# Substitutions in a minibinder against 1,4-dihydroxy-6-naphthoate synthase

The target is 1,4-dihydroxy-6-naphthoate synthase from Paenibacillaceae, or possibly one domain of it. The binder is a 65-residue, two-helix minibinder.

Target sequence: MTHYDNLYCKLFIDTDIDINSLFDLVCQIVSGFRKVMRTVVTDLSEIDIMKNDDFDALKKDYGSDGFLFFKYYCDIQPTDYIGLDEGKYISSVSLLLESLWDIKINAVCACDFEGELPRMGGYNPNR

Starting binder: QESLLALPASPEQRKLFLRFLAQLMERRRARRREAGGEFTEETREEVQKQESKEAREFLRRLRRQ

The predicted pose of the binder on its target:
């Protein structure tokens, strides 16, 4: 595993459920607890659930860059860098991606460690 | 156009952009800690708008280089 200077992830999520339902779903998937403003926290990661101001219902379904127009995204970063197990952090992002895919929610993760993620973070979607 | 609509294709530019976003997120975390329970939905939306504006400006500067 390569060590990465930047562990921030931007995870784009294609779903029509409302943002509070998405917040609950993400919290359930990662077994996290809730903080103000739709933030989910675990011992590994802090995840902010955001509306994507660039959302475009037509553009999201066309082209290799469609994910940029998904309805939501998450900003993800380590909760605490002291004593951080980088491998466990990356595995937790992988689990979130795979869990979303398993319930048929398309998701794409942009980060420096895409090569460690399943399907390279989702950049190669089956459409 | 030059905002989050297109991640930089250059691996080097993408790393710089993602590092900039990480810095914005650290600022957001610090602001949330300082505000305590007063970090409202309206405040989040205004912070997000400012962050998006800064991200678009940073991306535009990267593309000029």
């Amino acid at each position: 595993m390569t060590h990465y200077d930047n562990l921030y992830c931007k995870l784009f999520i294609d779903t029509d459920i409302d943002i509070n339902s998405l917040f609950d779903l993400v919290c359930q998937i990662v077994s996290g607890f809730r903080k103000v403003m739709r933030t989910v926290v675990t011992d590994l990661s802090e995840i902010d659930i955001m509306k994507n101001d660039d959302f475009d219902a037509l553009k999201k379904d066309y082209g290799s860059d469609g994910f940029l127009f998904f309805k939501y995204y998450c900003d993800i970063q380590p909760t605490d860098y002291i004593g951080l197990d980088e491998g466990k952090y990356i595995s937790s992002v992988s689990l979130l991606l795979e869990s979303l895919w398993d319930i048929k929610i398309n998701a794409v993760c942009a980060c420096d460690f895409e090569g460690e993620l399943p399907r390279m973070g989702g950049y190669n979607p089956n459409r | 156009q030059e905002s989050l609509l297109a991640l930089p294709a250059s691996p080097e530019q993408r790393k710089l952009f993602l590092r900039f976003l990480a810095q914005l997120m650290e600022r957001r975390r610090a602001r949330r800690r300082e505000a305590g329970g007063e970090f409202t939905e309206e405040t989040r939306e205004e912070v997000q708008k400012q962050e998006s504006k800064e991200a678009r400006e940073f991306l535009r500067r990267l593309r000029r280089q």

The site centers on target strands carrying Y8, M50 and the acidic trio E46, D48 and D75. A target loop with M37 and R38 flanks them, and target F67, L68 and F69 offer a hydrophobic patch. The binder's first helix lies across the strands, its second reaches the M37 loop, and its N-terminal loop covers the patch.

All structures and effects on binding described here are computed rather than measured. Each mutant is compared with the reference, the best design so far, which is initially the starting binder.

## L7V and R44K

Binder L7 rests on target F67 and L68, while R44 contacts target M37 and M50. The pair of substitutions is predicted to be neutral and is not kept. V7 loses steady contact, though binder S3 now meets target F69. K44 preserves the arginine's contacts, with its positive charge close to target R38.

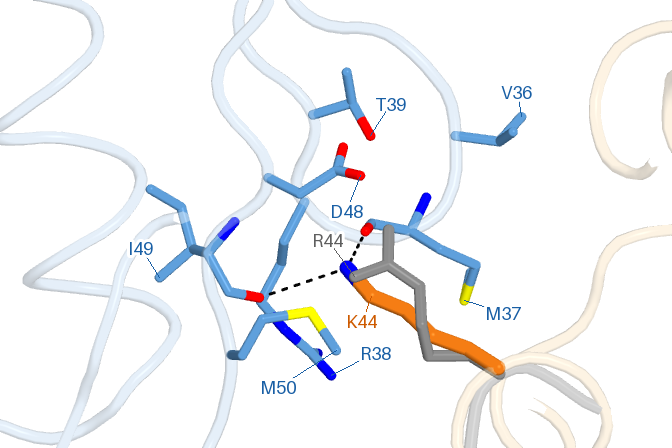
R44K near target M37, R38 and M50, with the old side chain gray, the new one orange and target residues blue. Here and below, any dashes link polar atoms that lie close in one sampled model; the text goes by what most predictions agree on, which may be fewer bonds.

## L4P and A22G

Binder L4 only grazes target K10, D54 and L68, and A22 sits against target Y8. This mutant is expected to enhance affinity and becomes the reference. P4 settles against target D54 and F69, and the G22 backbone hydrogen-bonds to target Q77. Proline may steady the loop and glycine may let the helix approach more closely, but their contributions cannot be separated.

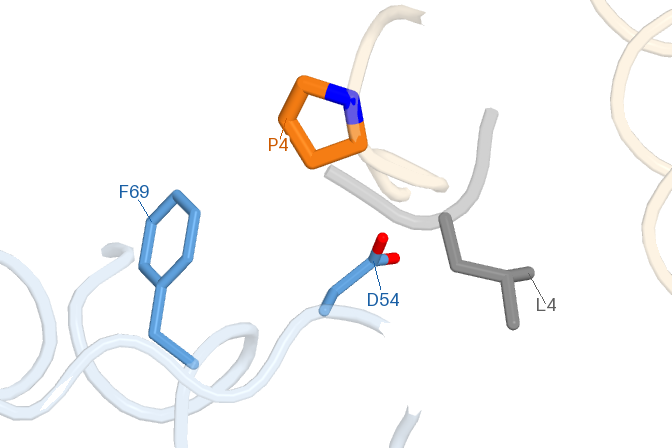
L4P beside target D54 and F69, with the old binder laid onto the new pose.

## M25A and R32K

Binder M25 spans target Y8, D75, I76 and Q77, while R32 touches target V36 and forms salt bridges with E46 and D48. Predicted affinity is about the same, so the reference stands. A25 reaches only target Y8, and K32 pairs with target D48 and hydrogen-bonds to T39. Methionine's broad packing may matter less than its extent suggests.

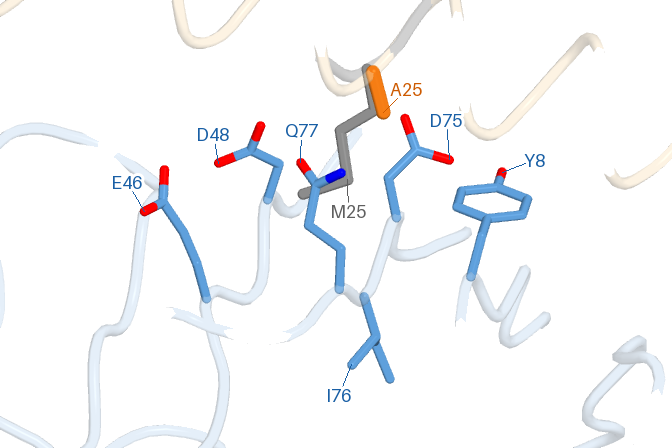
M25A among target Y8, D75, I76 and Q77.

## R28K and Q48L

Binder R28 bridges target D48 and D75. Binder Q48 lies on target M50 and hydrogen-bonds to Y73 and the K51 backbone. The combination is predicted to be strongly deleterious and is dropped. K28 retains both salt bridges, whereas L48 keeps only the packing. The lost hydrogen bonds are the likelier cause, although lysine may also be a poor substitute for the broader guanidinium group.

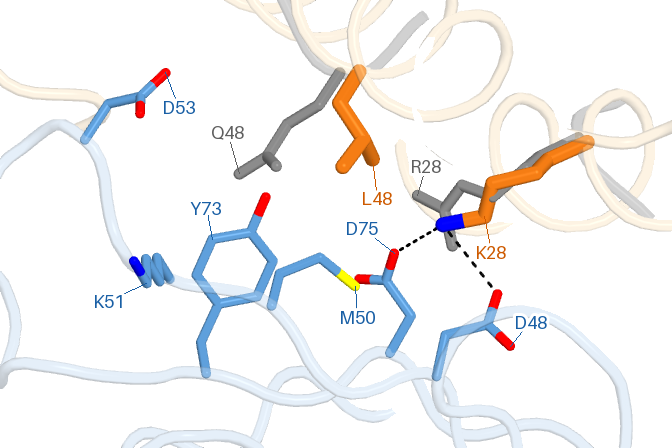
R28K and Q48L with target D48, M50, K51, Y73 and D75.

## R32K and R44N

Binder R32 engages target V36, E46 and D48, while R44 bonds to the target backbone at M37 and I49, close to R38. Together these substitutions are predicted to be beneficial, and both are carried forward. K32 bonds to target T39 and D48, and N44 simply rests on target M37. Relief of repulsion from target R38 is a plausible reason, since R32K gives no gain alongside M25A, but neither substitution is tested alone.

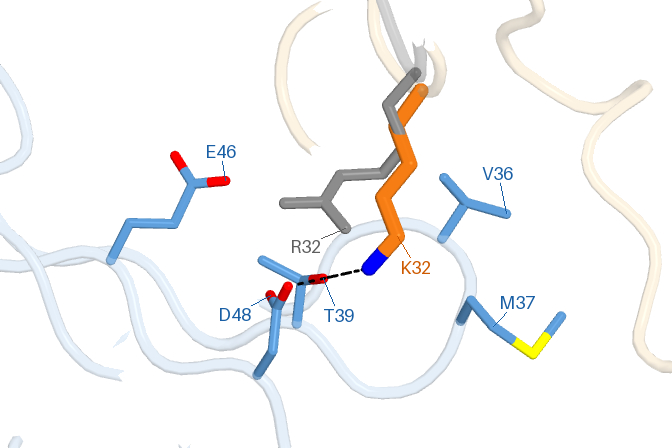
R32K near target V36, T39, E46 and D48.

## R19A and M25A

Binder R19 brushes target D5 and N6, and M25 covers target Y8 and D75 through Q77. Trimming both is expected neither to help nor to hurt, and the reference stays. A25 touches only target D75, while binder E26 and K32 pick up target Q77 and M37 respectively, perhaps compensating.

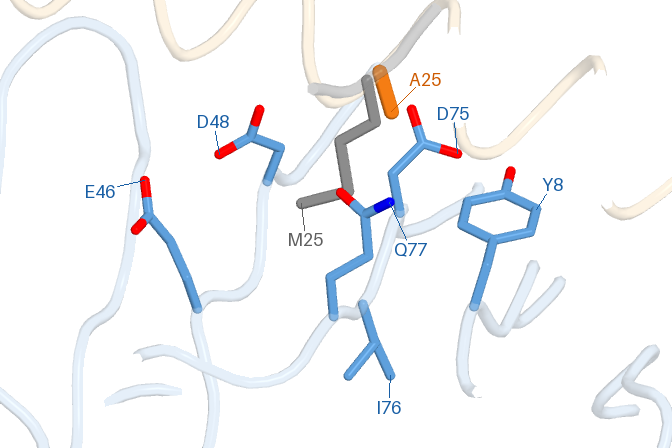
M25A facing target Y8, D75 and Q77.

## M25A and E38A

Binder M25 lies across the target strands, whereas binder E38 has no stable partner on the target. The prediction is neutral, and neither substitution is retained. A25 again keeps target D75, and binder E26 gains a hydrogen bond to target Q77. A38 makes no steady contact either, so that loop position probably contributes little.

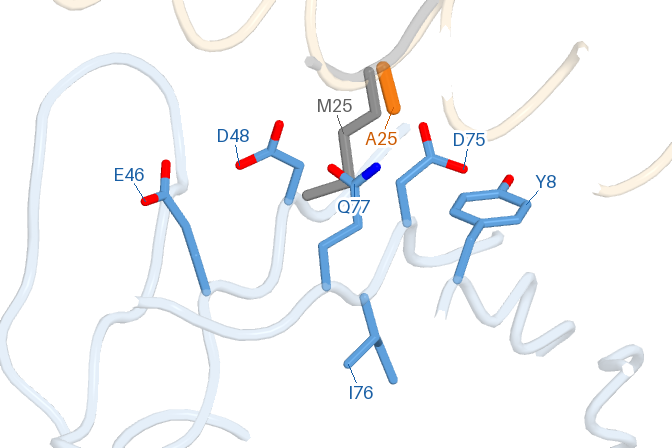
M25A beside target D75, I76 and Q77.

## T40I and R61K

Binder T40 skims target M37, and R61 makes no lasting target contact. No appreciable change in affinity is expected, leaving the reference in place. I40 and K61 are just as peripheral as the residues they replace, which probably explains the result.

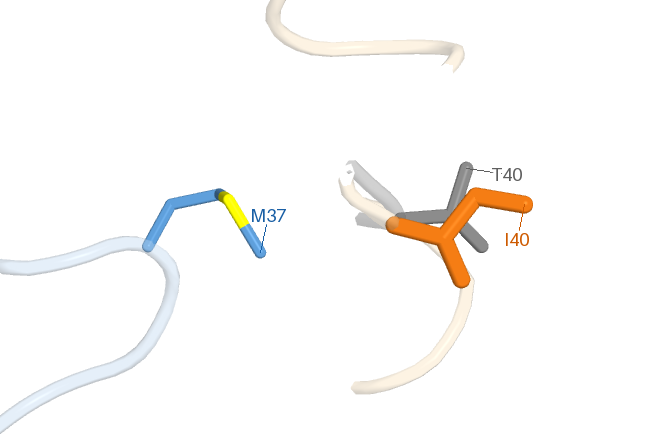
T40I next to target M37.

## R14W and M25Q

Binder R14 forms a salt bridge with target E114 and a hydrogen bond with Y123, while M25 packs around target Y8 and D75. This mutant is expected to reduce affinity and is discarded. Q25 adds hydrogen bonds to target D48, D75 and Q77, but W14 merely grazes target A110, and binder L5 and L7 lose contacts. Losing the arginine's polar interactions may outweigh anything glutamine offers.

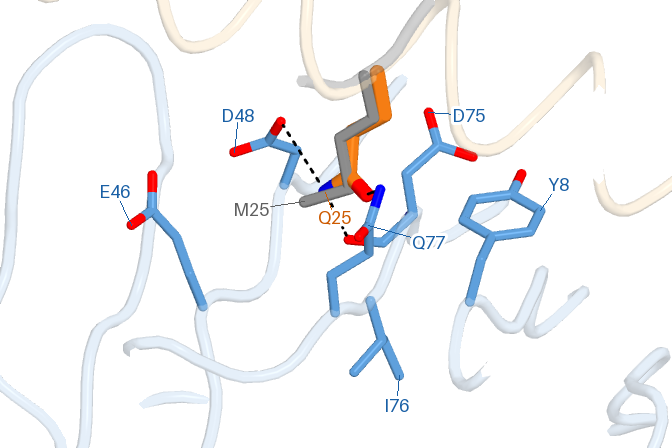
M25Q among target Y8, D48, D75 and Q77.

## L7F and M25A

Binder L7 leans on target F67, and M25 on the central strands. The pair is predicted to be neutral and is set aside. F7 spreads over target F12, F67, L68 and A110, while A25 keeps only target D75. Since the earlier M25A mutants are neutral too, the extra aromatic packing seems to add little.

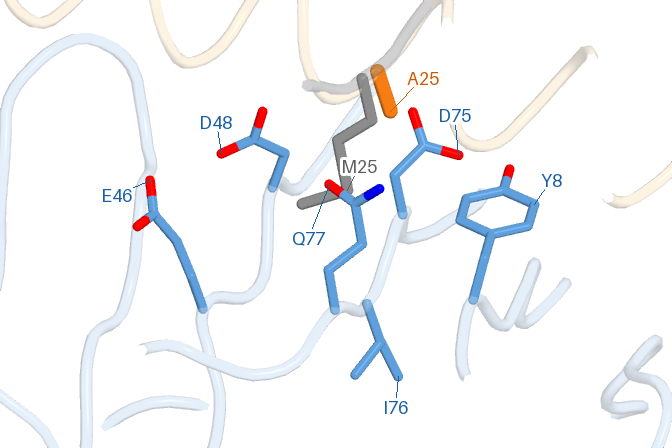
M25A with target Y8, D75 and Q77.

## M25A and N44L

Binder M25 contacts target Y8 and D75 through Q77, and N44 touches target M37. Modelled affinity hardly moves, so the reference is unchanged. A25 retains target D75, and L44 reaches target M50 as well as M37. Tolerance of leucine fits the idea that being uncharged matters more at position 44 than being asparagine.

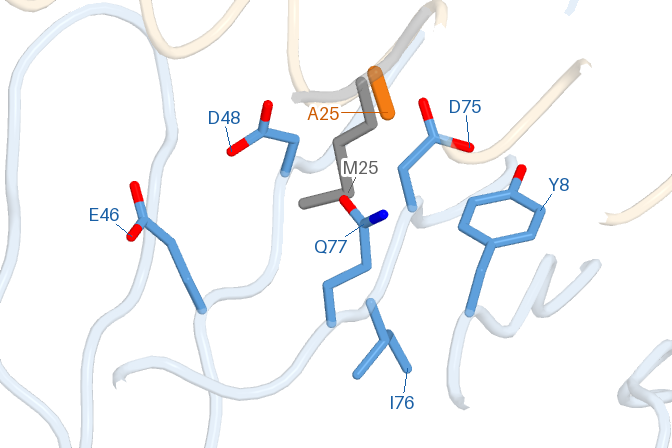
M25A near target Y8, D48 and D75.

## M25R and K32R

Binder M25 packs beside the target's acidic trio, and K32 bonds to target T39 and D48. These substitutions are expected to hurt and are not adopted. R25 forms salt bridges with target E46 and D48, and R32 keeps the lysine's partners, so the new contacts do not explain the decline. Arginines may be crowding one another, as binder R29 loses its bond to target Q77, or reversing R32K may itself carry a cost.

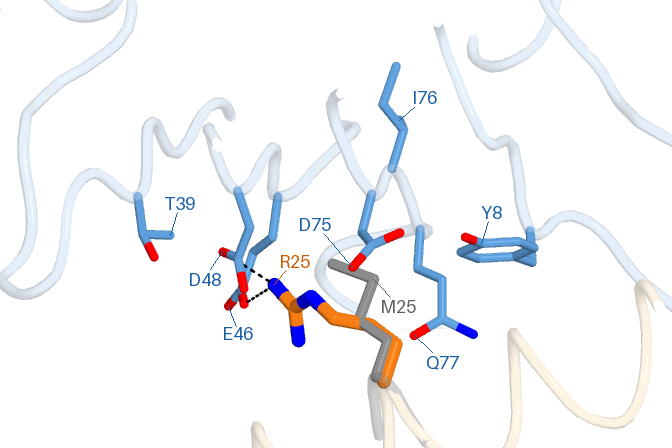
M25R among target Y8, E46, D48 and D75.

## R28G and K32Y

Binder R28 pairs with target D48 and D75 and lies against M50, while K32 bonds to target T39 and D48. A large loss of affinity is predicted, and the mutant is rejected. G28 makes no stable contact, and Y32 turns to target V36 and M37. The lost salt bridges are the likely cause, and glycine may also loosen the helix.

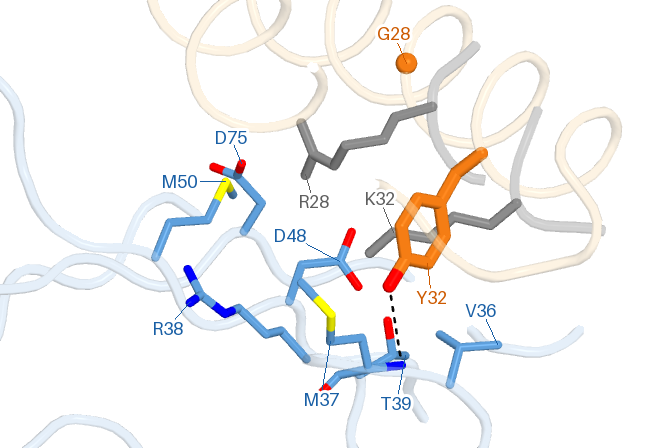
R28G and K32Y with target V36, M37, D48 and D75.

## M25D and F39L

Binder M25 sits over target Y8 and D75 through Q77, and F39 rests on target M37. The pair is expected to hurt badly and is dropped. L39 still meets target M37, but D25 places a carboxylate near target D48 and D75. Charge repulsion is the natural inference, given that alanine is tolerated there.

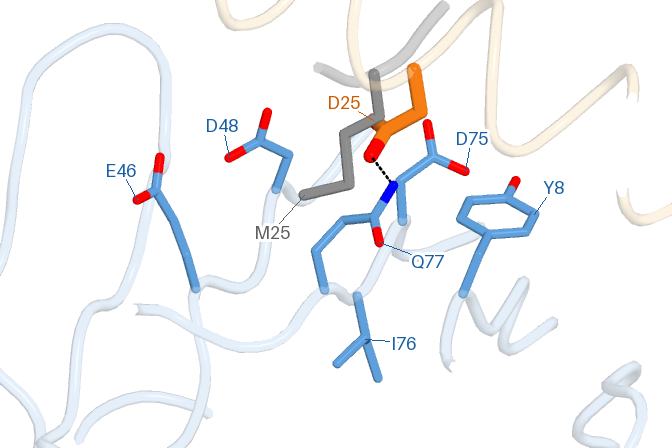
M25D beside target Y8, D48 and D75.

## P4M and R14K

Binder P4 lies against target D54 and F69, and R14 bonds to target E114 and Y123. The predicted effect is neutral, so the reference holds. K14 keeps both polar interactions, suggesting that either basic residue serves. M4 only brushes target D54, which implies that the proline's packing is dispensable here.

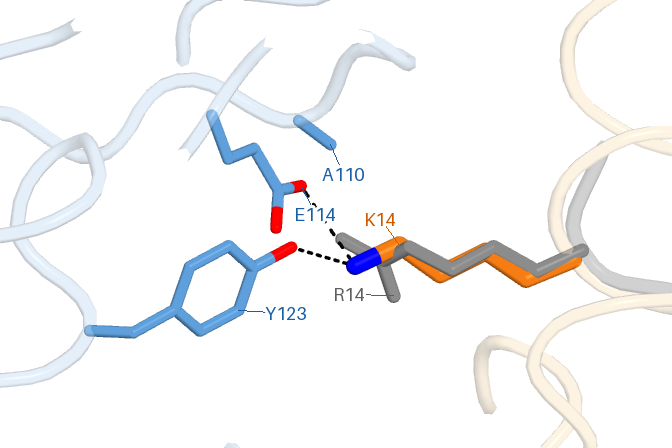
R14K near target E114 and Y123.

## L5I and L21Q

Binder L5 hydrogen-bonds through its backbone to target D54, and L21 touches target Y8. Affinity is expected to stay level, and neither substitution is kept. I5 preserves the backbone bond, while Q21 stays on target Y8 and adds a hydrogen bond to K10. That bond may do little more than replace one to water.

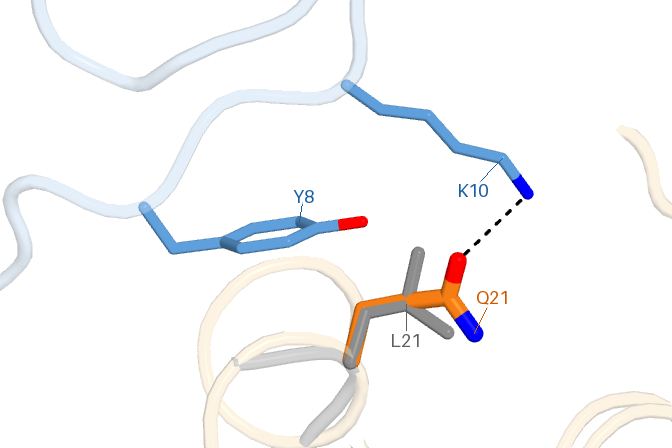
L21Q beside target Y8 and K10.

## R14V and R28M

Binder R14 engages target E114 and Y123, and R28 engages target D48, D75 and M50. Replacing both is predicted to be severely deleterious, and the reference remains. The mutant cannot be placed reliably on the target, so its contacts are unknown. Removing salt bridges at two separate acidic sites probably accounts for the loss.

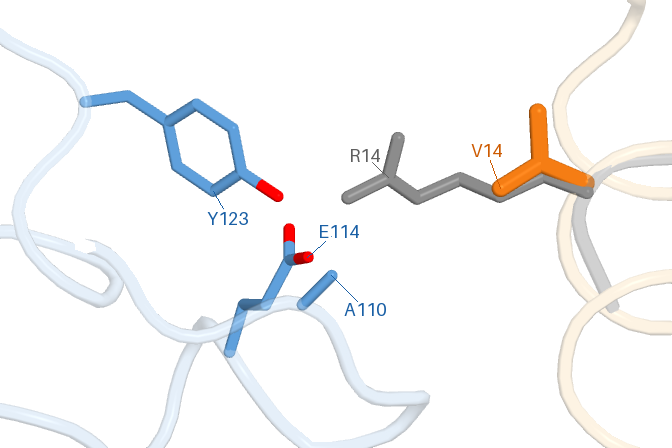
R14V near target A110, E114 and Y123, with the mutant laid onto the reference pose.

## L5I and R56L

Both binder residues meet target D54, L5 through its backbone and R56 through a salt bridge. This mutant is predicted to be neutral and is not carried forward. I5 maintains the backbone bond while L56 loses contact, suggesting that this salt bridge is worth little.

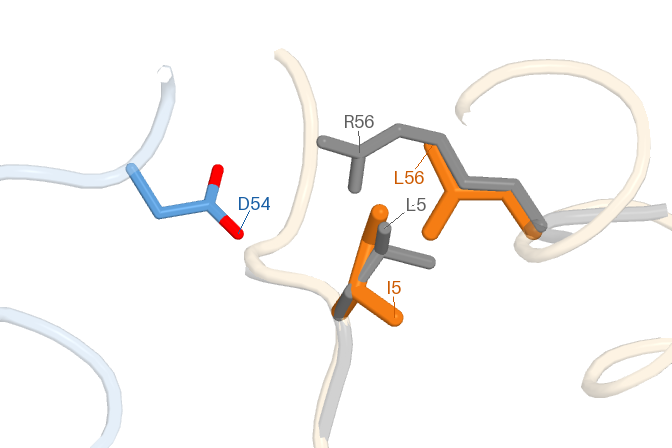
L5I and R56L around target D54.

## R14K and T40N

Binder R14 bonds to target E114 and Y123, and T40 lightly touches target M37. The computed outcome is again neutral, with no change of reference. K14 reproduces the arginine's interactions and N40 stays marginal, consistent with a preference for positive charge at position 14.

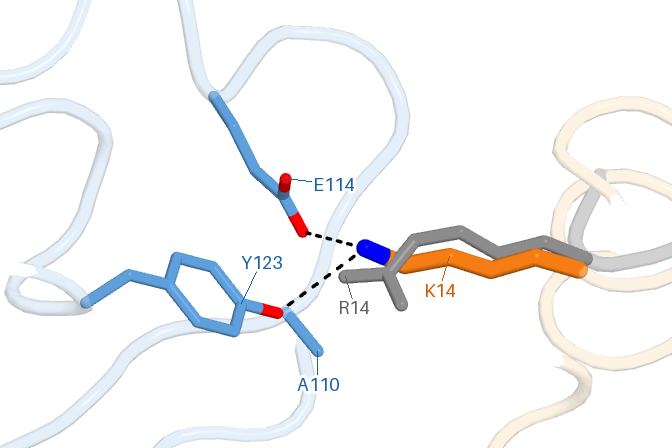
R14K with target A110, E114 and Y123.

## The design with L4P, A22G, R32K and R44N

The best design carries these four substitutions. It has a confidently modelled interface and is predicted to bind better than the starting binder.

Final binder: QESPLALPASPEQRKLFLRFLGQLMERRRARKREAGGEFTEETNEEVQKQESKEAREFLRRLRRQ

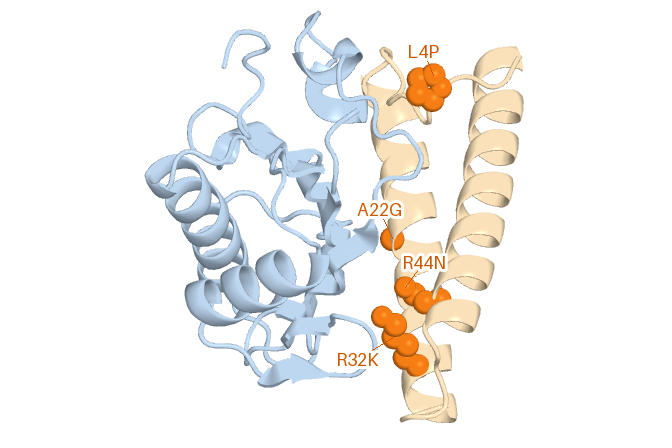
The final complex, with the target pale blue, the binder pale orange and side chains that differ from the start as orange spheres.

Because the substitutions come in pairs, preferences at single positions are inferences. The predictions chiefly favor basic side chains facing the target's acids: binder R28 against D48 and D75, K32 against D48, and arginine or lysine at 14 against E114. Every mutant that replaces R28 is expected to lose much affinity. Binder Q48 appears worth keeping for its hydrogen bonds to target K51 and Y73. Binder R29 on target E46, and L18 on target Y8, also belong to the interface but are never varied.

Beside target M37 and R38, the predictions favor an uncharged residue at binder position 44. P4 and G22 are expected to help as a pair, though the proline seems replaceable. Position 25 accepts methionine or alanine, whereas mutants carrying glutamine, arginine or especially aspartate there fare worse. Extra contacts at positions 7 and 21 bring no evident gain. Above all, the predictions argue against removing the charges at binder positions 14 and 28, giving up the hydrogen bonds of binder Q48, or placing an acid beside target D48 and D75.